The target was the UPF0122 protein H9671_03455 from Bacillota, or possibly one domain of it. The site was mostly helical, with a hydrophobic patch bordered by charged side chains.

Target sequence: MSEGKDLQFSMLLDFYGAVLTEKQRDVMELYYNEDLSLGEIAEHENITRQGVRDSIKRGEAQLTEMEEKLQMLQSFQELGELLPKISALSAQIFDENDRHKYSKTIERAAEEIRLLADRYMEKYFN

Starting 66-residue minibinder: RRPAESALEFLLALLEVAEREAREYPDDEDAREIVRRLRRKAREAADDGDLSPAEVIIEVNRLLRR

A model of the two together, with the target as the first chain:
């Protein structure tokens, strides 16, 4: 049960959890963020295992619909793929400038671009 | 498709889904409360207007949870 959990929903909760009722949000956070089993959640929330399963299924449908409409998780993941490429290209510019007609202006710009990309990755993707 | 560009756009999308949920589960008082909260926040965002998409996510999740 916990081994088959789709980690996507942990991230979707971060983006769209406000669309869920408090009960749904509590159940889904226990399931996805705390990695509790359906039985453990049922005992914790004082409801049946089927009630837990129904609550998760209902919340998953809402979070999925939000992502279909807004694509915020997908856009975030695309940015995470883009930033390392920007960092690598900036490093290439730095190296090419250093090996040829050196420009301090180009050096500063390349270092600045790489630093911004790396800091953004560290802040939001690690 | 494009990510939400404003607090209002984000809140209206949340509201659309929350309203559908409240219609599907008419006996769920909590679902109706979510609709009321999102309507209130959407009105506030319409009046304020300057949040970035990242700020919208953080603020809405923080404020609507409490």
């Amino acid at each position: 049960m916990s081994e088959g959990k789709d980690l996507q929903f942990s991230m979707l909760l971060d983006f769209y959890g406000a669309v869920l009722t408090e009960k749904q949000r509590d159940v889904m956070e226990l399931y996805y963020n705390e990695d509790l089993s359906l039985g453990e959640i049922a005992e914790h929330e004082n409801i049946t295992r089927q009630g837990v399963r129904d609550s998760i299924k209902r919340g998953e449908a809402q979070l999925t619909e939000m992502e279909e409409k807004l694509q915020m998780l997908q856009s975030f993941q695309e940015l995470g793929e883009l930033l390392p490429k920007i960092s690598a290209l900036s490093a290439q510019i730095f190296d090419e400038n250093d090996r040829h007609k050196y420009s301090k202006t180009i050096e500063r710009a390349a270092e600045e671009i790489r630093l911004l990309a790396d800091r953004y990755m560290e802040k939001y993707f690690n | 498709r494009r990510p939400a560009e404003s607090a209002l756009e984000f809140l209206l999308a949340l509201l659309e889904v929350a309203e559908r949920e409240a219609r599907e589960y008419p006996d769920d008082e909590d679902a109706r409360e979510i609709v009321r909260r999102l309507r209130r926040k959407a009105r506030e965002a319409a009046d304020d207007g300057d949040l970035s998409p990242a700020e919208v996510i953080i603020e809405v999740n923080r404020l609507l949870r409490r």

All structures, and every gain, loss or tie described here, were computed rather than measured. The starting design was the first baseline, and each candidate was built on the best design so far.

## Candidate 1

I34->W + N61->A changed a binder isoleucine resting on the target's V19, L20 and T21, and an asparagine hydrogen-bonded to the target's D14 backbone. Predicted binding strength shrank sharply. No reliable complex emerged; crowding by tryptophan or the missing amide could have been responsible.

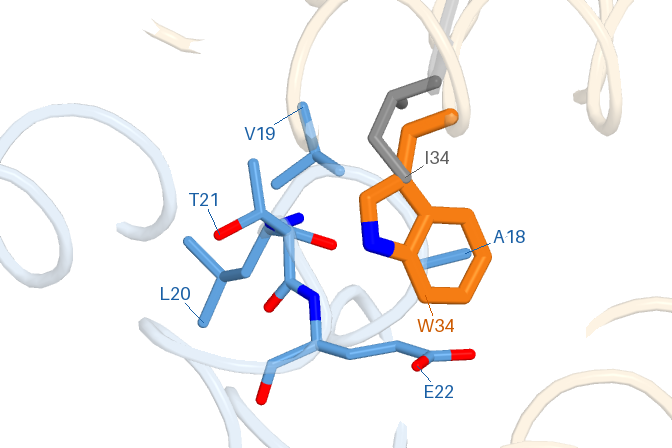
I34->W near target V19, L20 and T21, with the old side chain gray, the new one orange and target residues blue. Throughout, dashed lines are the polar contacts of just the one model drawn; the description keeps to bonds found in a majority of the models.

## Candidate 2

In E21->Q + D30->W, the binder's E21 had bridged to target R58 and touched Q62, while its D30 had met target T21 and paired with K23. The binder was expected to bind far less tightly. Its placement became uncertain, plausibly because both positions lost their negative charge.

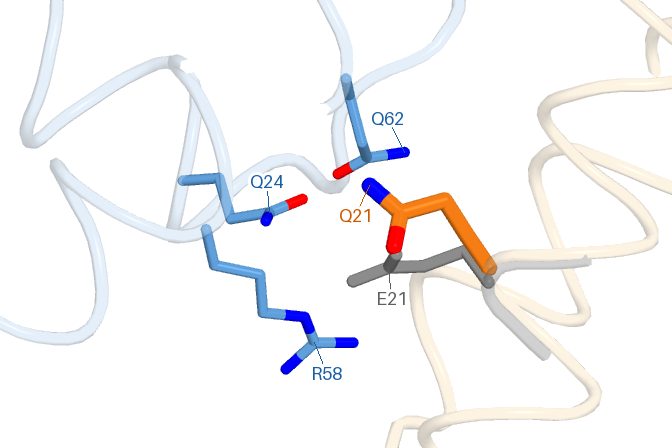
E21->Q, overlaid on the earlier pose, with target R58 and Q62.

## Candidate 3

Y25->F + S52->T altered binder loop residues: Y25 lay against target R58, and S52 had no lasting target contact. The baseline was by far the better predicted binder. The variant could not be placed reliably, and the contacts did not explain why such conservative substitutions cost so much.

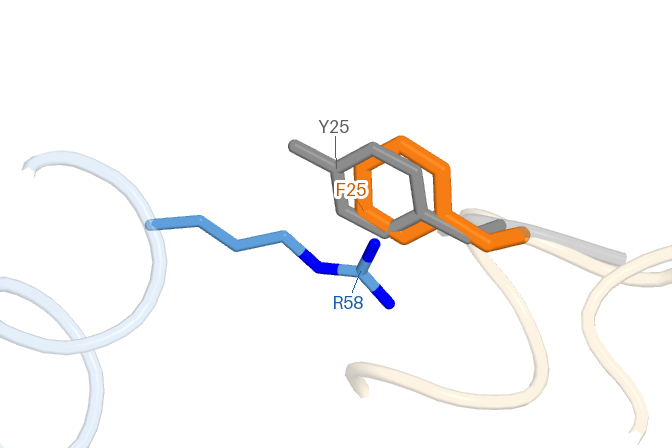
Y25->F, superposed on the earlier pose, beside target R58.

## Candidate 4

L14->V + V17->A shortened side chains on the binder's first helix. L14 had touched target V19 and M66, and V17 had nestled among target V19, Q62, E65, M66 and K69. Computed binding strength fell steeply. No dependable pose remained, perhaps because the smaller residues left the hydrophobic center underfilled.

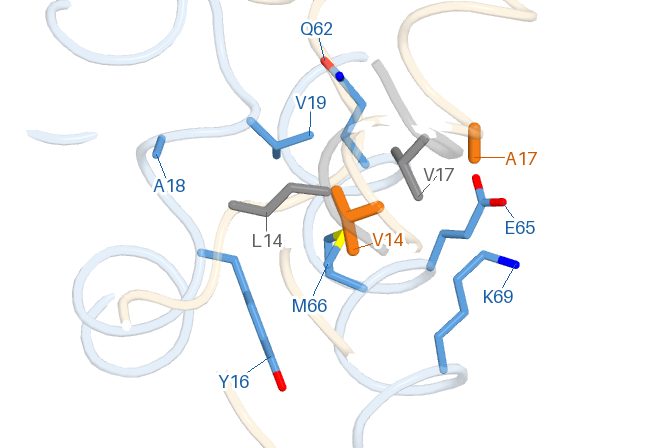
L14->V + V17->A, overlaid on the earlier pose, with target V19, Q62 and M66.

## Candidate 5

R2->G + L64->A trimmed the binder's R2, which grazed target L70, and L64, which rested on target A18. The binder was expected to bind more tightly. G2 now brushed target K69 and L70, A64 brushed target R25, and binder I57 lost contact with target F15. Less bulk at the edges may have eased seating, though the contacts showed no clear gain. Both substitutions entered the baseline.

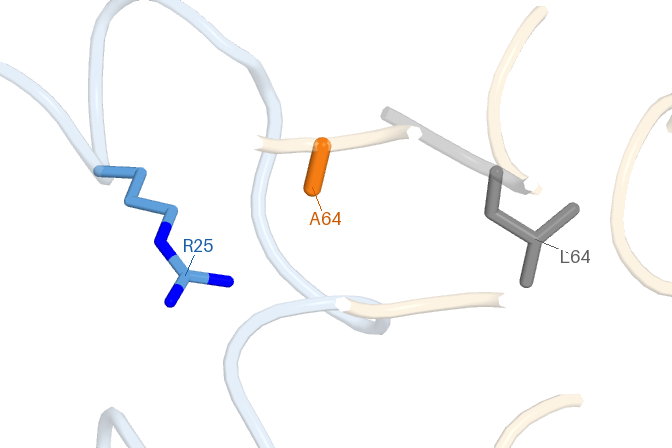
L64->A near target R25, with the old binder laid onto the new pose.

## Candidate 6

E16->S + E21->L replaced binder glutamates that formed salt bridges with target K69 and R58, respectively. The better predicted binder was the baseline, by a wide margin. The variant had no trustworthy pose, probably because neither replacement could complement a positive charge.

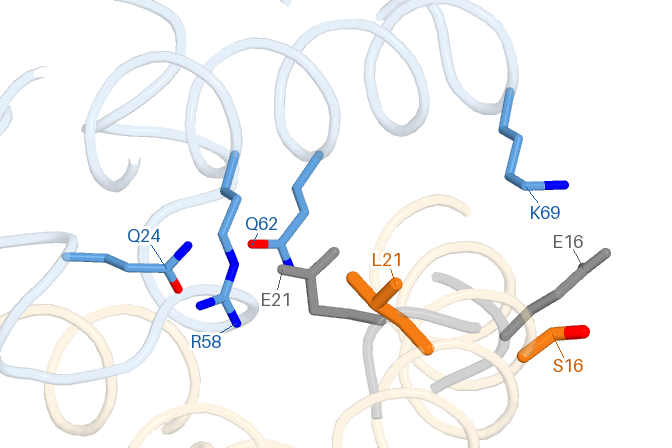
E16->S + E21->L, superposed on the earlier pose, with target K69, R58 and Q62.

## Candidate 7

N61->L alone replaced the binder amide that hydrogen-bonded to the target's D14 backbone. Modelled binding strength dropped greatly. The complex became uncertain. Leucine is close to asparagine in size but its side chain cannot hydrogen-bond, which suggested that polarity mattered here.

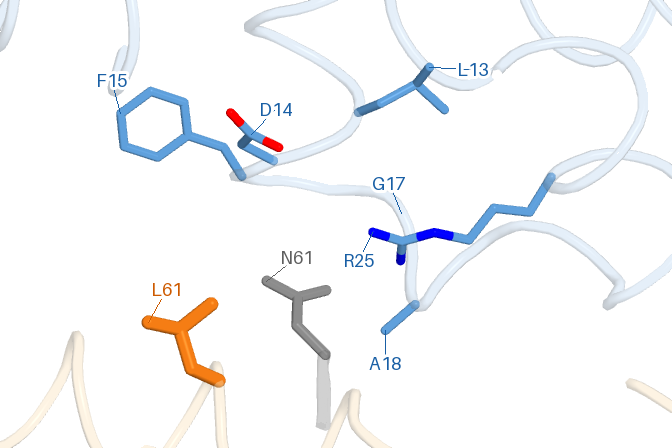
N61->L, overlaid on the earlier pose, near target D14, F15, G17 and A18.

## Candidate 8

In A31->G + R65->Y, the binder's A31 had skimmed target T21, and its R65 had sat near the like-charged target R25. Much looser binding was expected. No convincing pose survived the removal of that apparent repulsion. Glycine may have weakened the second helix, or tyrosine may have fitted poorly.

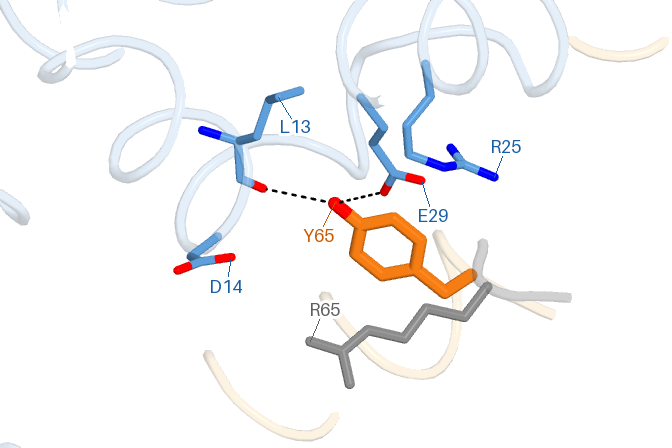
R65->Y beside target D14, R25 and E29.

## Candidate 9

R1->N + F10->Y changed the binder's R1, which leaned on target K69, and F10, which lay against target Y16, L70 and M72. Of the two designs, the variant was the better predicted binder. Y10 kept those ring contacts and added a hydrogen bond to the target's F15 backbone. N1 only grazed target K69 and Q71, while binder R20 came near the like-charged K69. The new bond plausibly helped, although neither substitution was tested alone. Both were carried forward.

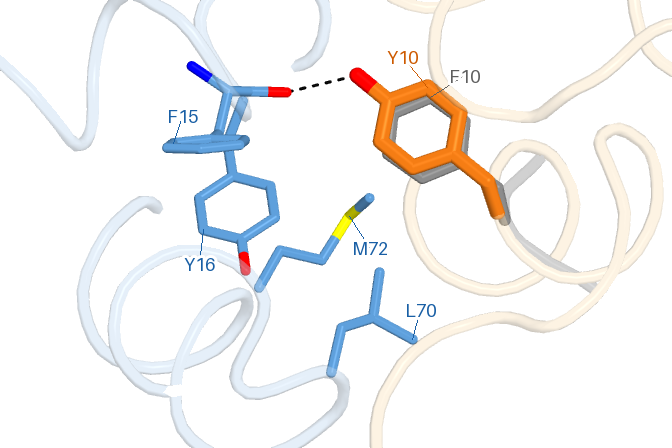
F10->Y among target F15, Y16, L70 and M72.

## Candidate 10

R20->V + D30->A removed the binder's R20, which paired with target E65 close to K69, and D30, which touched target T21 and paired with K23. Predicted binding strength shrank markedly. V20 made no lasting contact, and A30 kept only T21. The lost salt bridges probably outweighed any relief of repulsion from K69.

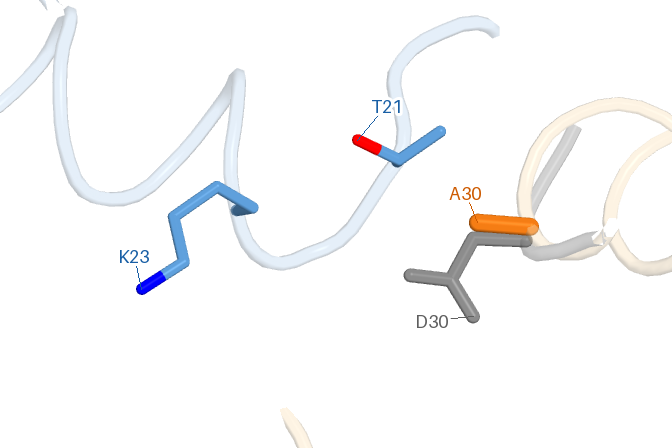
D30->A beside target T21 and K23.

## Candidate 11

D28->E + R65->S lengthened a binder acid paired with target R58 and removed an arginine lying against target R25. The binder was expected to bind much less tightly. Its position was unresolved. The longer acid may have been misaligned, but both candidates replacing R65 fared badly, so the cause stayed open.

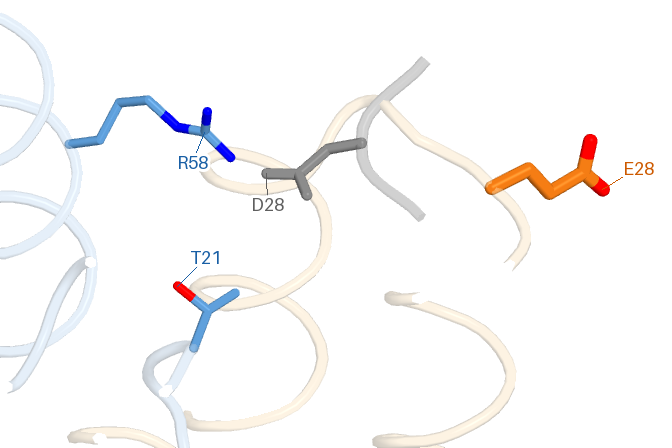
D28->E, superposed on the earlier pose, with target T21 and R58.

## Candidate 12

In G2->V + I34->L, the binder's G2 had brushed target K69, L70 and Q71, and its I34 had covered target V19, L20 and T21. Neither baseline nor variant was clearly the better predicted binder. L34 kept the same partners, suggesting that a similarly sized aliphatic residue sufficed, and V2 stayed peripheral. Elsewhere, binder L14 reached target A18, binder R65 paired with target E29, and binder R20 moved away from target K69. The baseline was retained.

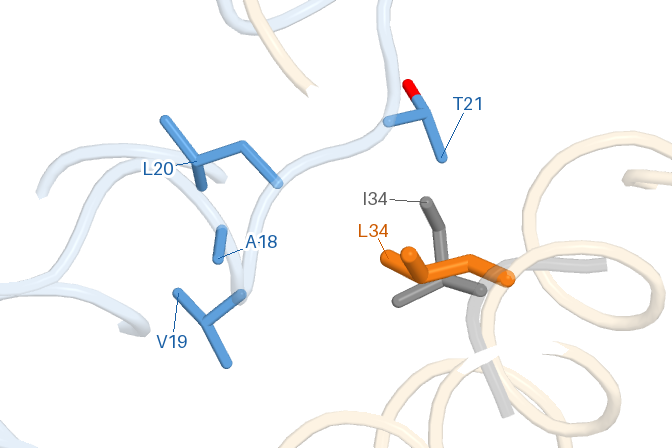
I34->L against target V19, L20 and T21.

## Candidate 13

L14->I + I57->L exchanged isomers at binder L14, which touched target Y16, V19 and M66, and binder I57, which touched target F15 and M72. Computed binding strength fell heavily. No credible pose was found. Since size and hydrophobicity were preserved, side-chain branching probably mattered at one position or both.

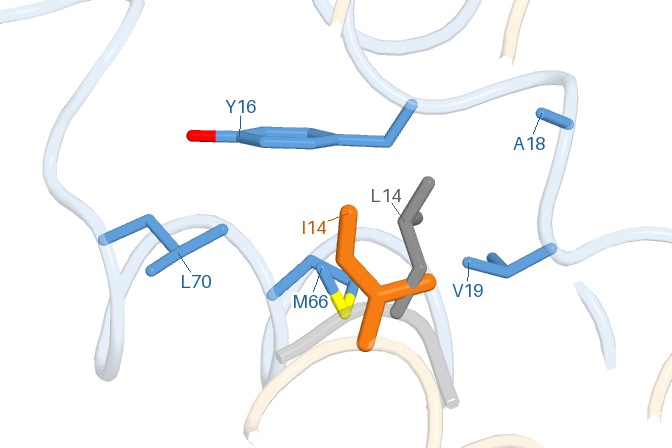
L14->I among target Y16, V19 and M66.

## Candidate 14

I34->T + L38->F altered the binder's I34, seated on target V19, L20 and T21, and L38, which skimmed target A18. Far weaker binding was expected. T34 only brushed V19 and T21, while F38 settled against A18 and V19, and binder A13 reached target M66. The added contacts may not have offset the smaller, more polar residue at 34, or the ring may itself have been disruptive.

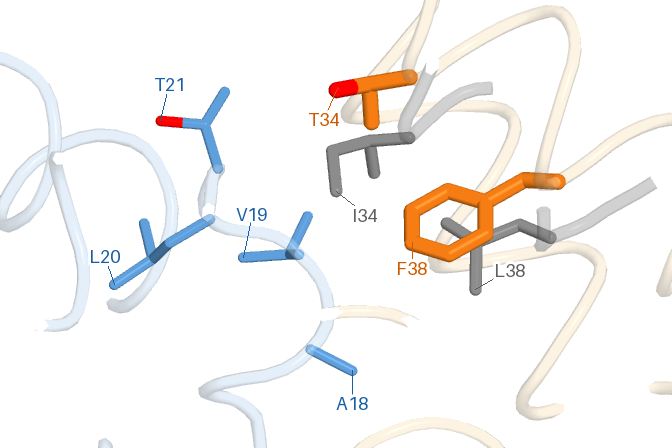
I34->T + L38->F beside target A18, V19, L20 and T21.

## Candidate 15

N1->L + E21->R replaced the binder's N1, in light contact with target K69 and Q71, and E21, which paired with target R58 and touched Q62. The baseline was much the better predicted binder. The variant lacked a dependable placement, plausibly because arginine turned attraction to R58 into repulsion.

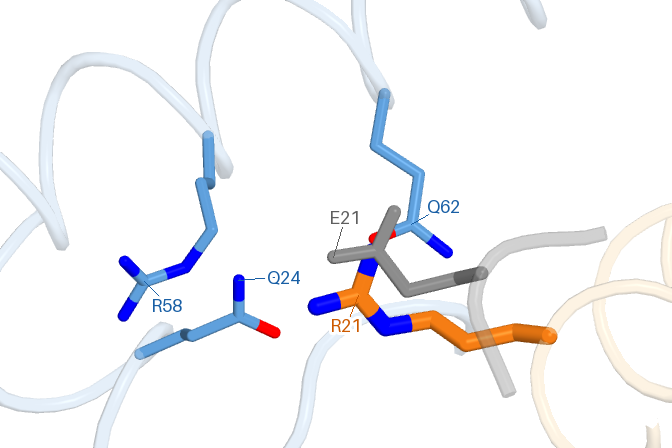
E21->R near target R58 and Q62.

## Candidate 16

L14->I + E21->A again changed the binder leucine against target Y16, V19 and M66, along with the glutamate facing target R58 and Q62. Modelled binding strength shrank drastically. The pose was unreliable. Branching near the backbone at 14 and loss of the acid at 21 had each accompanied earlier declines, so either could have contributed.

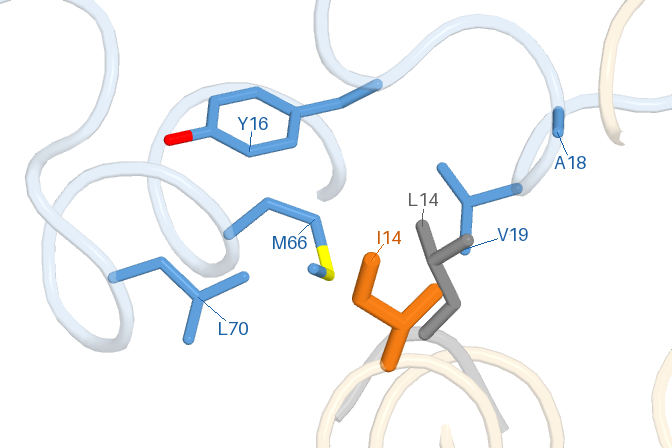
L14->I, overlaid on the earlier pose, with target Y16, V19 and M66.

## Candidate 17

E21->D alone shortened the binder acid that bridged to target R58 and touched Q62. The binder was expected to bind more tightly. D21 kept both interactions, so the contacts did not explain the gain, though a shorter, less flexible side chain might hold the salt bridge at lower entropic cost. This variant became the baseline.

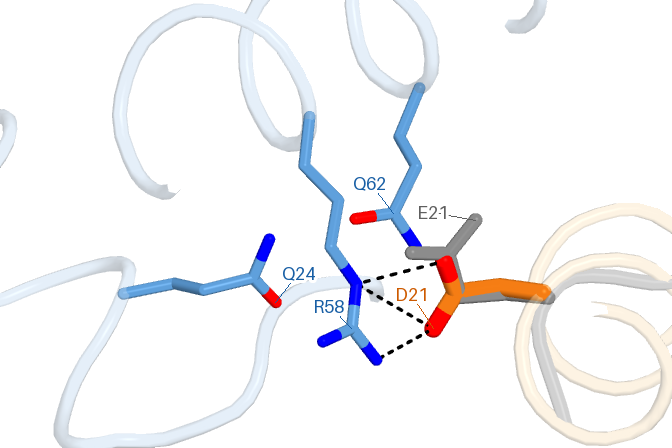
E21->D beside target R58 and Q62.

## Candidate 18

D30->E lengthened the binder's D30, which in this baseline touched only target T21. Neither design emerged as the better predicted binder. E30 kept T21, reached target E22 and hydrogen-bonded to its backbone, while binder N1 bonded to the target's E68 backbone. Repulsion between the neighboring glutamates may have cancelled these gains. D30 stayed in the baseline.

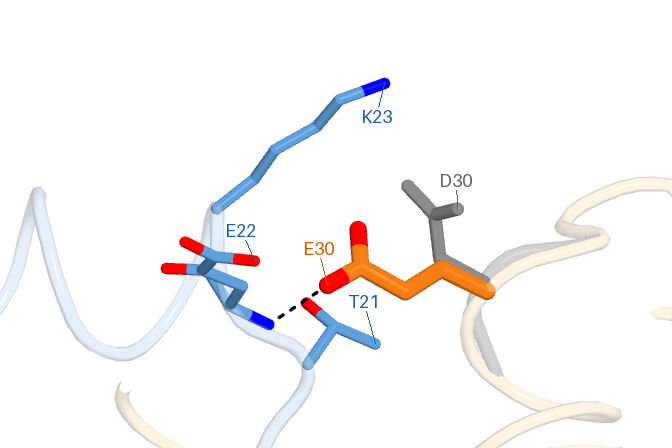
D30->E near target T21, E22 and K23.

## Candidate 19

In A31->T + N61->T, the binder's A31 had grazed target T21 and R58. Its N61 by then hydrogen-bonded to the backbone of target F15, G17 and A18, rested on A18, and bonded through its own backbone to target R25. Predicted binding strength declined. T31 gained a hydrogen bond to R58, but T61 merely brushed target D14 and R25. Threonine probably could not reproduce the amide's network, and the baseline stood.

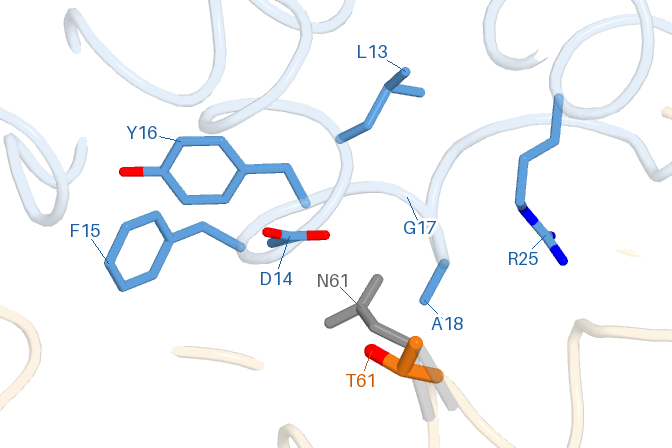
N61->T near target D14, F15, G17, A18 and R25.

## The resulting design

The best design was candidate 17, carrying R1->N + R2->G + F10->Y + E21->D + L64->A. It had a confidently modelled interface and was predicted to bind far better than the starting design.

Final sequence: NGPAESALEYLLALLEVAERDAREYPDDEDAREIVRRLRRKAREAADDGDLSPAEVIIEVNRLARR

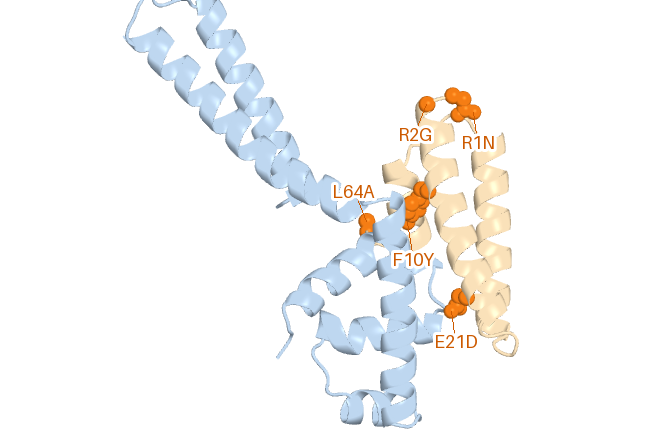
The final complex, with the target pale blue, the binder pale orange and side chains differing from the start as orange spheres.

## What the predictions favored

The predictions favored a closely fitted hydrophobic center, with binder Y10, A13, L14 and V17 covering target Y16, V19, M66, L70 and M72, and the tyrosine also bonding to the F15 backbone. Binder position 34 took isoleucine or leucine over target V19, L20 and T21, while binder I57 met target F15 and M72, and V60 met A18.

Around that center they favored complementary charges: binder E16 for target K69, R20 for E65, R37 for E22, and D21 and D28 for R58, with binder Y25 alongside. Aspartate outperformed glutamate at binder position 21, whereas either served at 30. Asparagine was preferred at 61, where it could bond to the target's backbone, and small residues at 2 and 64 were favorable together.

The clearest thing to avoid was leucine at 61, and alanine or threonine there also accompanied predicted losses. So did removing the acid at 21, valine or isoleucine at 14, tryptophan or threonine at 34, and replacing R65, although those warnings came from paired substitutions and were less certain.